Biochemist: How does an antibody grip a surface where exposed leucines lie among lysines and glutamates? It has to cover greasy side chains without stranding the charges beside them. That is the problem at this site on an HTH marR-type domain-containing protein from Bacteroidota.

The target is: MENFCRMKELYRIVQQLELAVQQAHGLSVSECLTLCNIKNGTHSASELAENLSQSKSRISKILSGLEKKGLIQRKFDEKDKRKTIFAFTLLGKAKAAEVEQSTVDFPDVQINCKS

The starting antibody Fv is: VH: EVKLQESGPSLVKPSQTLSLTCSVTGDSIANSHGSWIRQFPGNRLEYMGFVDENDDAYYNPSLKSRISITRDTSKNQYYLDLNSVTTEDTAVYYCANNGFEYWGQGTTVTVSS VL: DIELTQSPATLSVTPGNSVSISCRASQSPTNGFRDRTLFWYQQKSHESPRLLIKYISKLHSGIPSRFSGSGSGTDFTLSINSVETEDLAVYFCQQEIGNNVTFGGGTKLEIK

Structural biologist: All structures and binding changes here are computed, with no measurement to confirm them. Numbering runs sequentially along each chain, not by an antibody scheme. Each design is built on and compared with the best so far, the reference.

Biochemist: What happens with heavy-chain F50->L plus light-chain E96->S?

Structural biologist: The modelled interface deteriorates. In the reference, F50 in CDR-H2 rests against target L90, while E96 in CDR-L3 touches target L90 and L91 and hydrogen-bonds to the L91 backbone. Smaller side chains may cover these leucines poorly, but the design cannot be placed reliably, and the two effects are not separable.

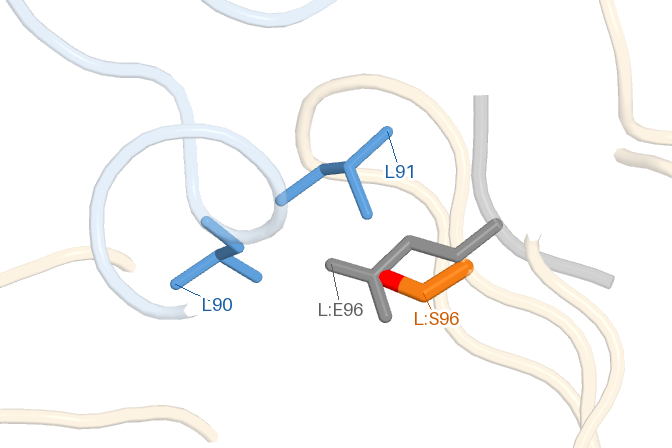
Light-chain E96->S beside target L90 and L91, with the old side chain gray, the new one orange and target residues blue. Each close-up shows one of several predicted models, with close polar atoms joined by dashes; the text counts only contacts that most of the models share.

Biochemist: And light-chain F33->I?

Structural biologist: Predicted binding is weaker. This CDR-L1 ring lies against target K69 and L71. Isoleucine's placement is uncertain, but a branched side chain may be a poor substitute for that broad, flat face.

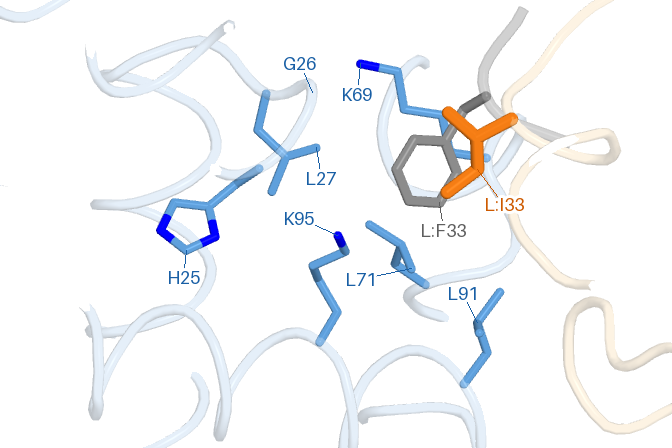
Light-chain F33->I near target L27, K69, L71 and K95.

Biochemist: What about heavy-chain F50->L alone?

Structural biologist: It is inferior by the score. No dependable pose emerges, so I can only infer that phenylalanine fills the space beside target L90 better than leucine does.

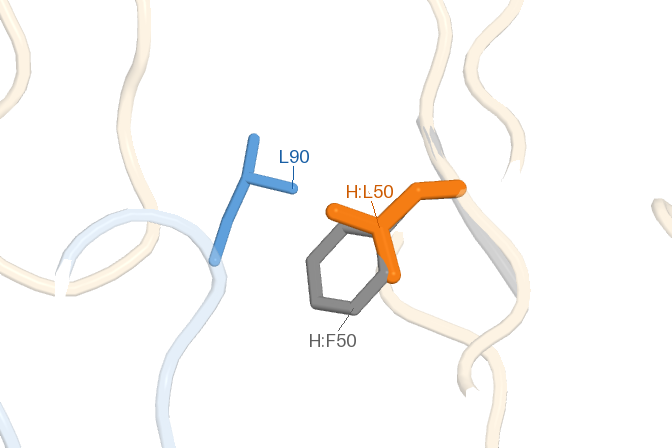
Heavy-chain F50->L, overlaid on the reference pose, beside target L90.

Biochemist: How does heavy-chain E53->W fare with light-chain N99->V?

Structural biologist: The calculation disfavors the pair. E53 in CDR-H2 forms a salt bridge with target K93. N99 in CDR-L3 touches target T89 and hydrogen-bonds to target Q73 and the L90 backbone. The new geometry is unclear, but tryptophan lacks the charge and valine the amide, so either could be responsible.

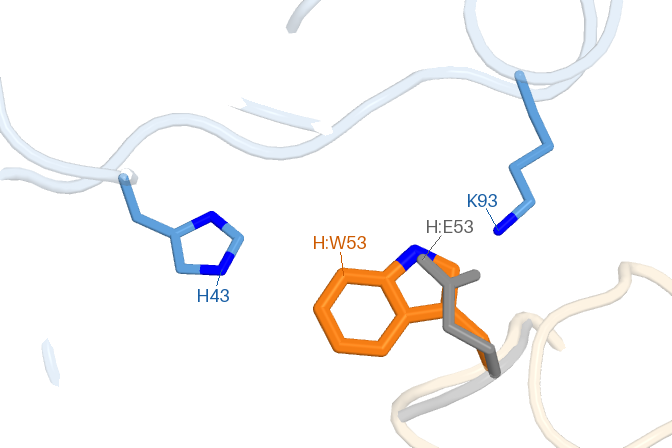
Heavy-chain E53->W, overlaid on the reference pose, near target H43 and K93.

Biochemist: And light-chain N99->Y?

Structural biologist: Predicted binding weakens, with no trustworthy pose. Asparagine's compact amide probably fits between target Q73 and the L90 backbone in a way that bulky tyrosine cannot, despite its hydroxyl.

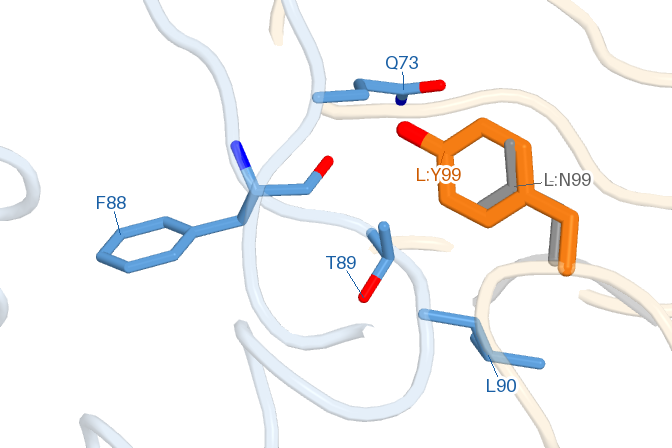
Light-chain N99->Y, overlaid on the reference pose, near target Q73, T89 and L90.

Biochemist: What does heavy-chain Y58->E do?

Structural biologist: The modelled interface deteriorates. This CDR-H2 tyrosine both leans on target Q73 and hydrogen-bonds to it. Where glutamate settles is unresolved; it can accept hydrogen bonds, but presumably cannot reproduce the ring and its precisely held hydroxyl.

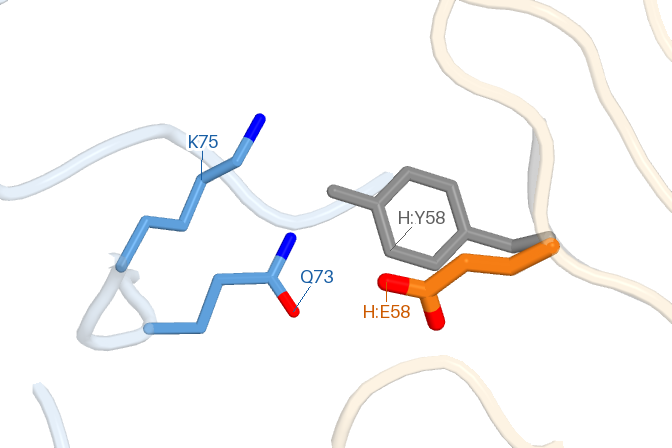
Heavy-chain Y58->E, overlaid on the reference pose, near target Q73 and K75.

Biochemist: What about heavy-chain N54->Y with light-chain G98->R?

Structural biologist: Predicted binding is much stronger, and both mutations enter the reference. N54 in CDR-H2 has no stable contact, whereas Y54 hydrogen-bonds to target H43 and lies against target K75 and A87. A close approach of like charges, heavy-chain D56 and target E78, also disappears. In CDR-L3, G98 only grazes the target, and R98 finds no consistent partner here. The contacts point to tyrosine, though this design does not isolate it.

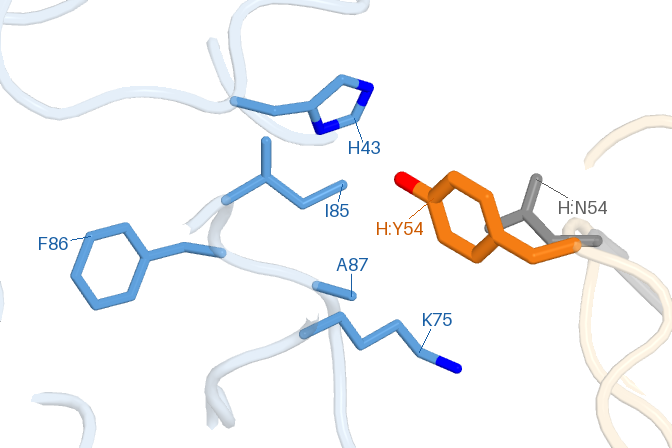
Heavy-chain N54->Y near target H43, K75, I85 and A87.

Biochemist: And heavy-chain F100->L?

Structural biologist: The score is essentially unchanged, so F100 stays. This CDR-H3 ring only brushes target L90 in the current reference, and leucine makes no lasting contact, suggesting there is little to lose. Elsewhere, heavy-chain Y54 settles against target H43.

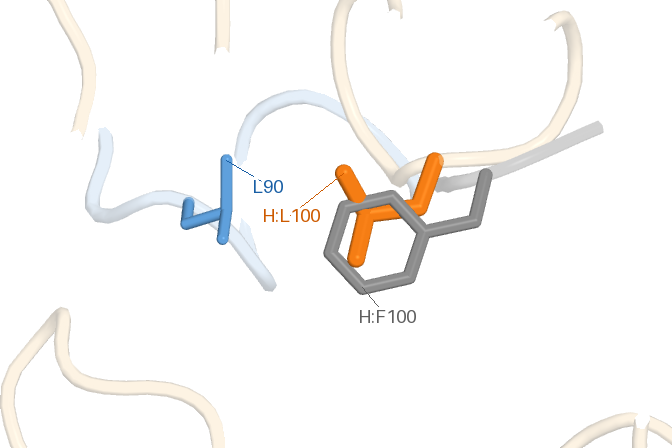
Heavy-chain F100->L beside target L90.

Biochemist: What about its neighbour, heavy-chain G99->F?

Structural biologist: The calculation has no clear preference, and glycine stays. The ring turns a glancing contact with target A94 into real packing, but light-chain E96 loses its packing and backbone hydrogen bond with target L91. Gain and loss may cancel.

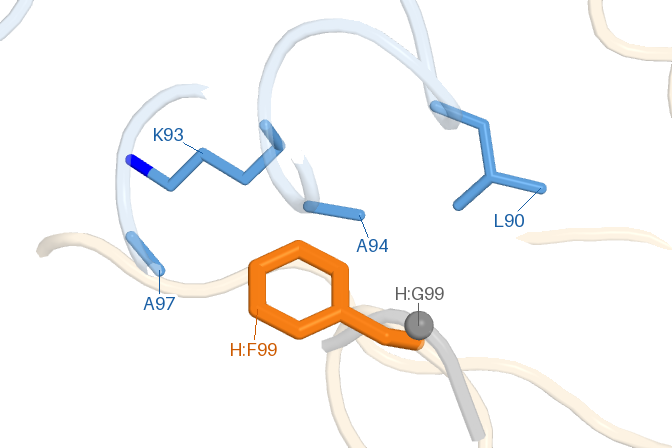
Heavy-chain G99->F near target L90, K93, A94 and A97.

Biochemist: How does light-chain V101->A fare?

Structural biologist: The modelled interface improves, making this the reference. Either side chain at this CDR-L3 position merely skims target L90, so direct contact does not explain it. Elsewhere, light-chain Y55 gains a hydrogen bond to the target backbone at K95, as does light-chain R98 at E67 and T89. Meanwhile heavy-chain H33 leaves target L90, and light-chain E96 leaves target L91. The smaller residue may let the loops reseat.

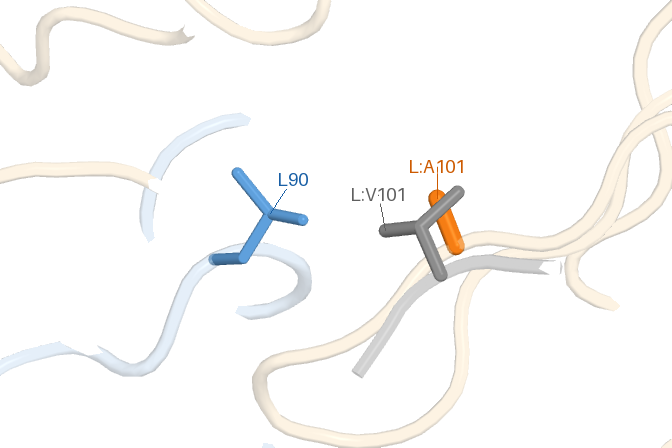
Light-chain V101->A beside target L90.

Biochemist: And heavy-chain F50->L together with heavy-chain Y58->F?

Structural biologist: That design is far inferior by the score. L50 still meets target L90, but F58 lacks the hydroxyl that now bonds to target Q73 and K75, and hardly reaches either. Heavy-chain H33 also loses target F88, while light-chain R98 gains target G70. The hydroxyl probably matters, but F50->L is disfavored alone and may share the blame.

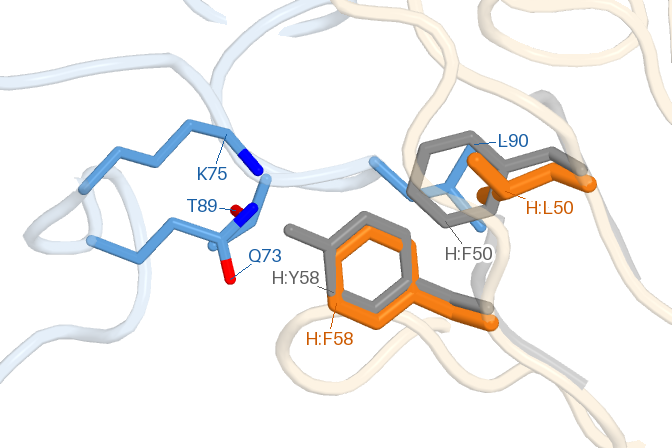
Heavy-chain Y58->F and F50->L near target Q73, K75, T89 and L90.

Biochemist: What comes of heavy-chain Y54->L plus light-chain N100->G?

Structural biologist: Predicted binding is much weaker. In the reference, Y54 hydrogen-bonds to target H43 and spreads over target K75, I85 and A87, while N100 in CDR-L3 scarcely meets target L90. Leucine cannot supply that bond, and glycine may loosen its loop, but without a reliable pose both explanations are tentative.

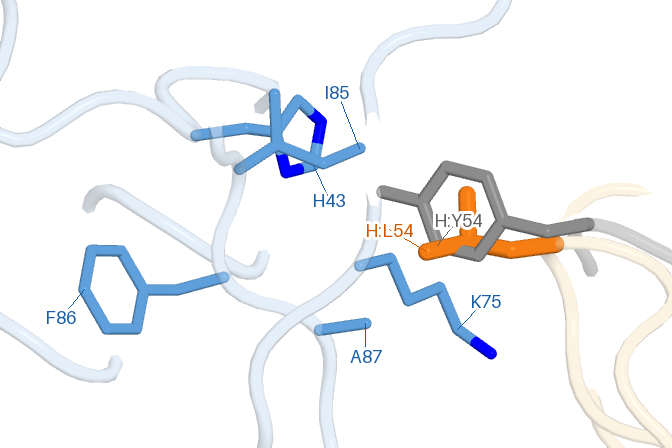
Heavy-chain Y54->L, overlaid on the reference pose, near target H43, K75, I85 and A87.

Biochemist: And light-chain E96->M?

Structural biologist: The calculation favors it, and it joins the reference. Glutamate by now rests only on target L90, whereas methionine covers L91 too. Heavy-chain F100 also closes onto target L90, although light-chain D35 loses its contact with target H25 and its salt bridge to target K95. A long, flexible, nonpolar side chain plausibly suits these leucines better than a carboxylate, which is costly to remove from water.

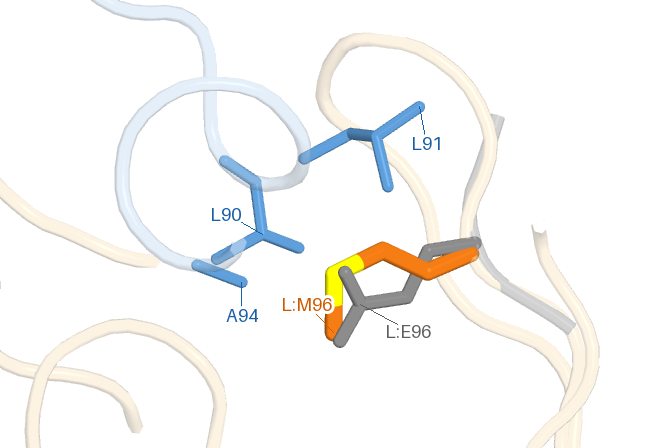
Light-chain E96->M near target L90, L91 and A94.

Biochemist: What does heavy-chain N98->D do?

Structural biologist: Predicted binding stays about level, so asparagine remains. Both residues sit against target K93 from CDR-H3, and the added negative charge yields no new salt bridge.

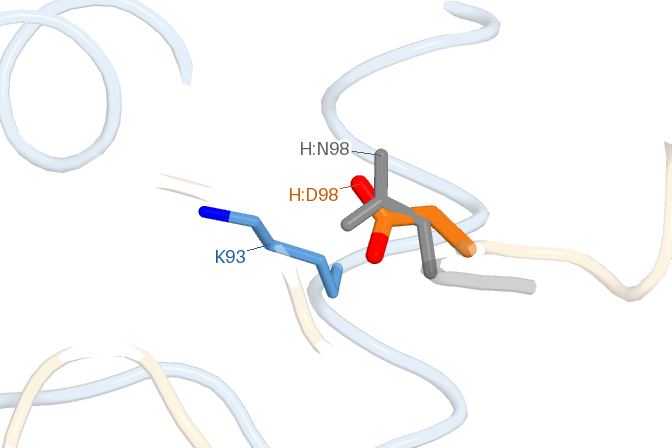
Heavy-chain N98->D beside target K93.

Biochemist: And heavy-chain Y54->V?

Structural biologist: The modelled interface deteriorates, so tyrosine stays. Valine still touches target H43 and K75, but loses the H43 hydrogen bond and the reach to target I85 and A87. Heavy-chain E53 trades its salt bridge to target K93 for contacts with target H43 and F88, and light-chain R98 loses its bond to the target E67 backbone. This single mutation suggests that tyrosine's size and polar tip suit the patch.

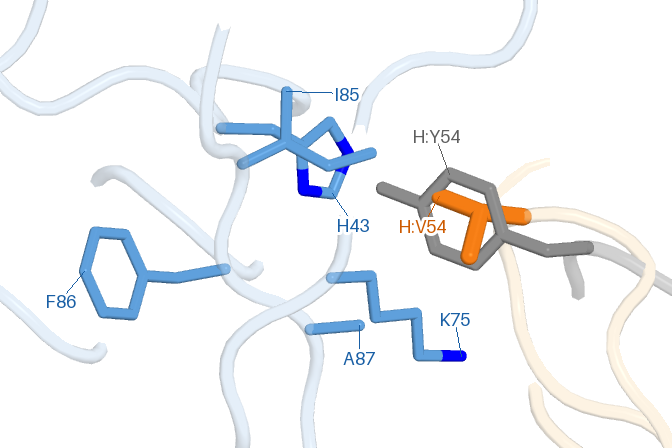
Heavy-chain Y54->V near target H43, K75, I85 and A87.

Biochemist: Which design is best overall?

Structural biologist: The one carrying heavy-chain N54->Y and light-chain E96->M, G98->R and V101->A. Its interface is modelled with confidence, and its predicted binding is much stronger than the starting design's.

Its sequence is: VH: EVKLQESGPSLVKPSQTLSLTCSVTGDSIANSHGSWIRQFPGNRLEYMGFVDEYDDAYYNPSLKSRISITRDTSKNQYYLDLNSVTTEDTAVYYCANNGFEYWGQGTTVTVSS VL: DIELTQSPATLSVTPGNSVSISCRASQSPTNGFRDRTLFWYQQKSHESPRLLIKYISKLHSGIPSRFSGSGSGTDFTLSINSVETEDLAVYFCQQMIRNNATFGGGTKLEIK

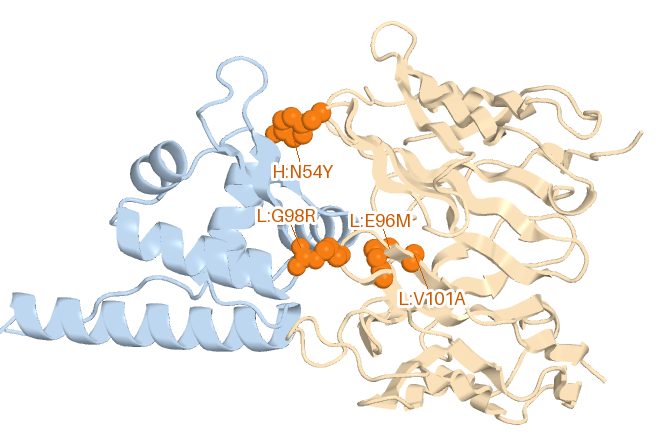
The whole final complex, with the target pale blue, the binder pale orange and side chains that differ from the start as orange spheres.

Biochemist: So what does this target want from a binder?

Structural biologist: The predictions favor nonpolar cover for target L90 and L91, from an aromatic ring at heavy-chain 50 and methionine at light-chain 96, with a small residue at light-chain 101. Light-chain F33 adds a flat face against target K69 and L71.

Around that centre they favor well-placed polar groups: heavy-chain Y54 reaching target H43, K75, I85 and A87, heavy-chain Y58 bonding to target Q73 and K75, and light-chain N99 linking target Q73 to the L90 backbone. The modelled salt bridges pair heavy-chain D52 and D56 with target K75, heavy-chain E53 with target K93, and light-chain K54 with target E98.

The substitutions tried in CDR-H3 make little difference. What the predictions disfavor is trading the rings at heavy-chain 50, 54 and 58 or light-chain 33 for smaller side chains, or replacing the compact amide at light-chain 99 with a bulky ring.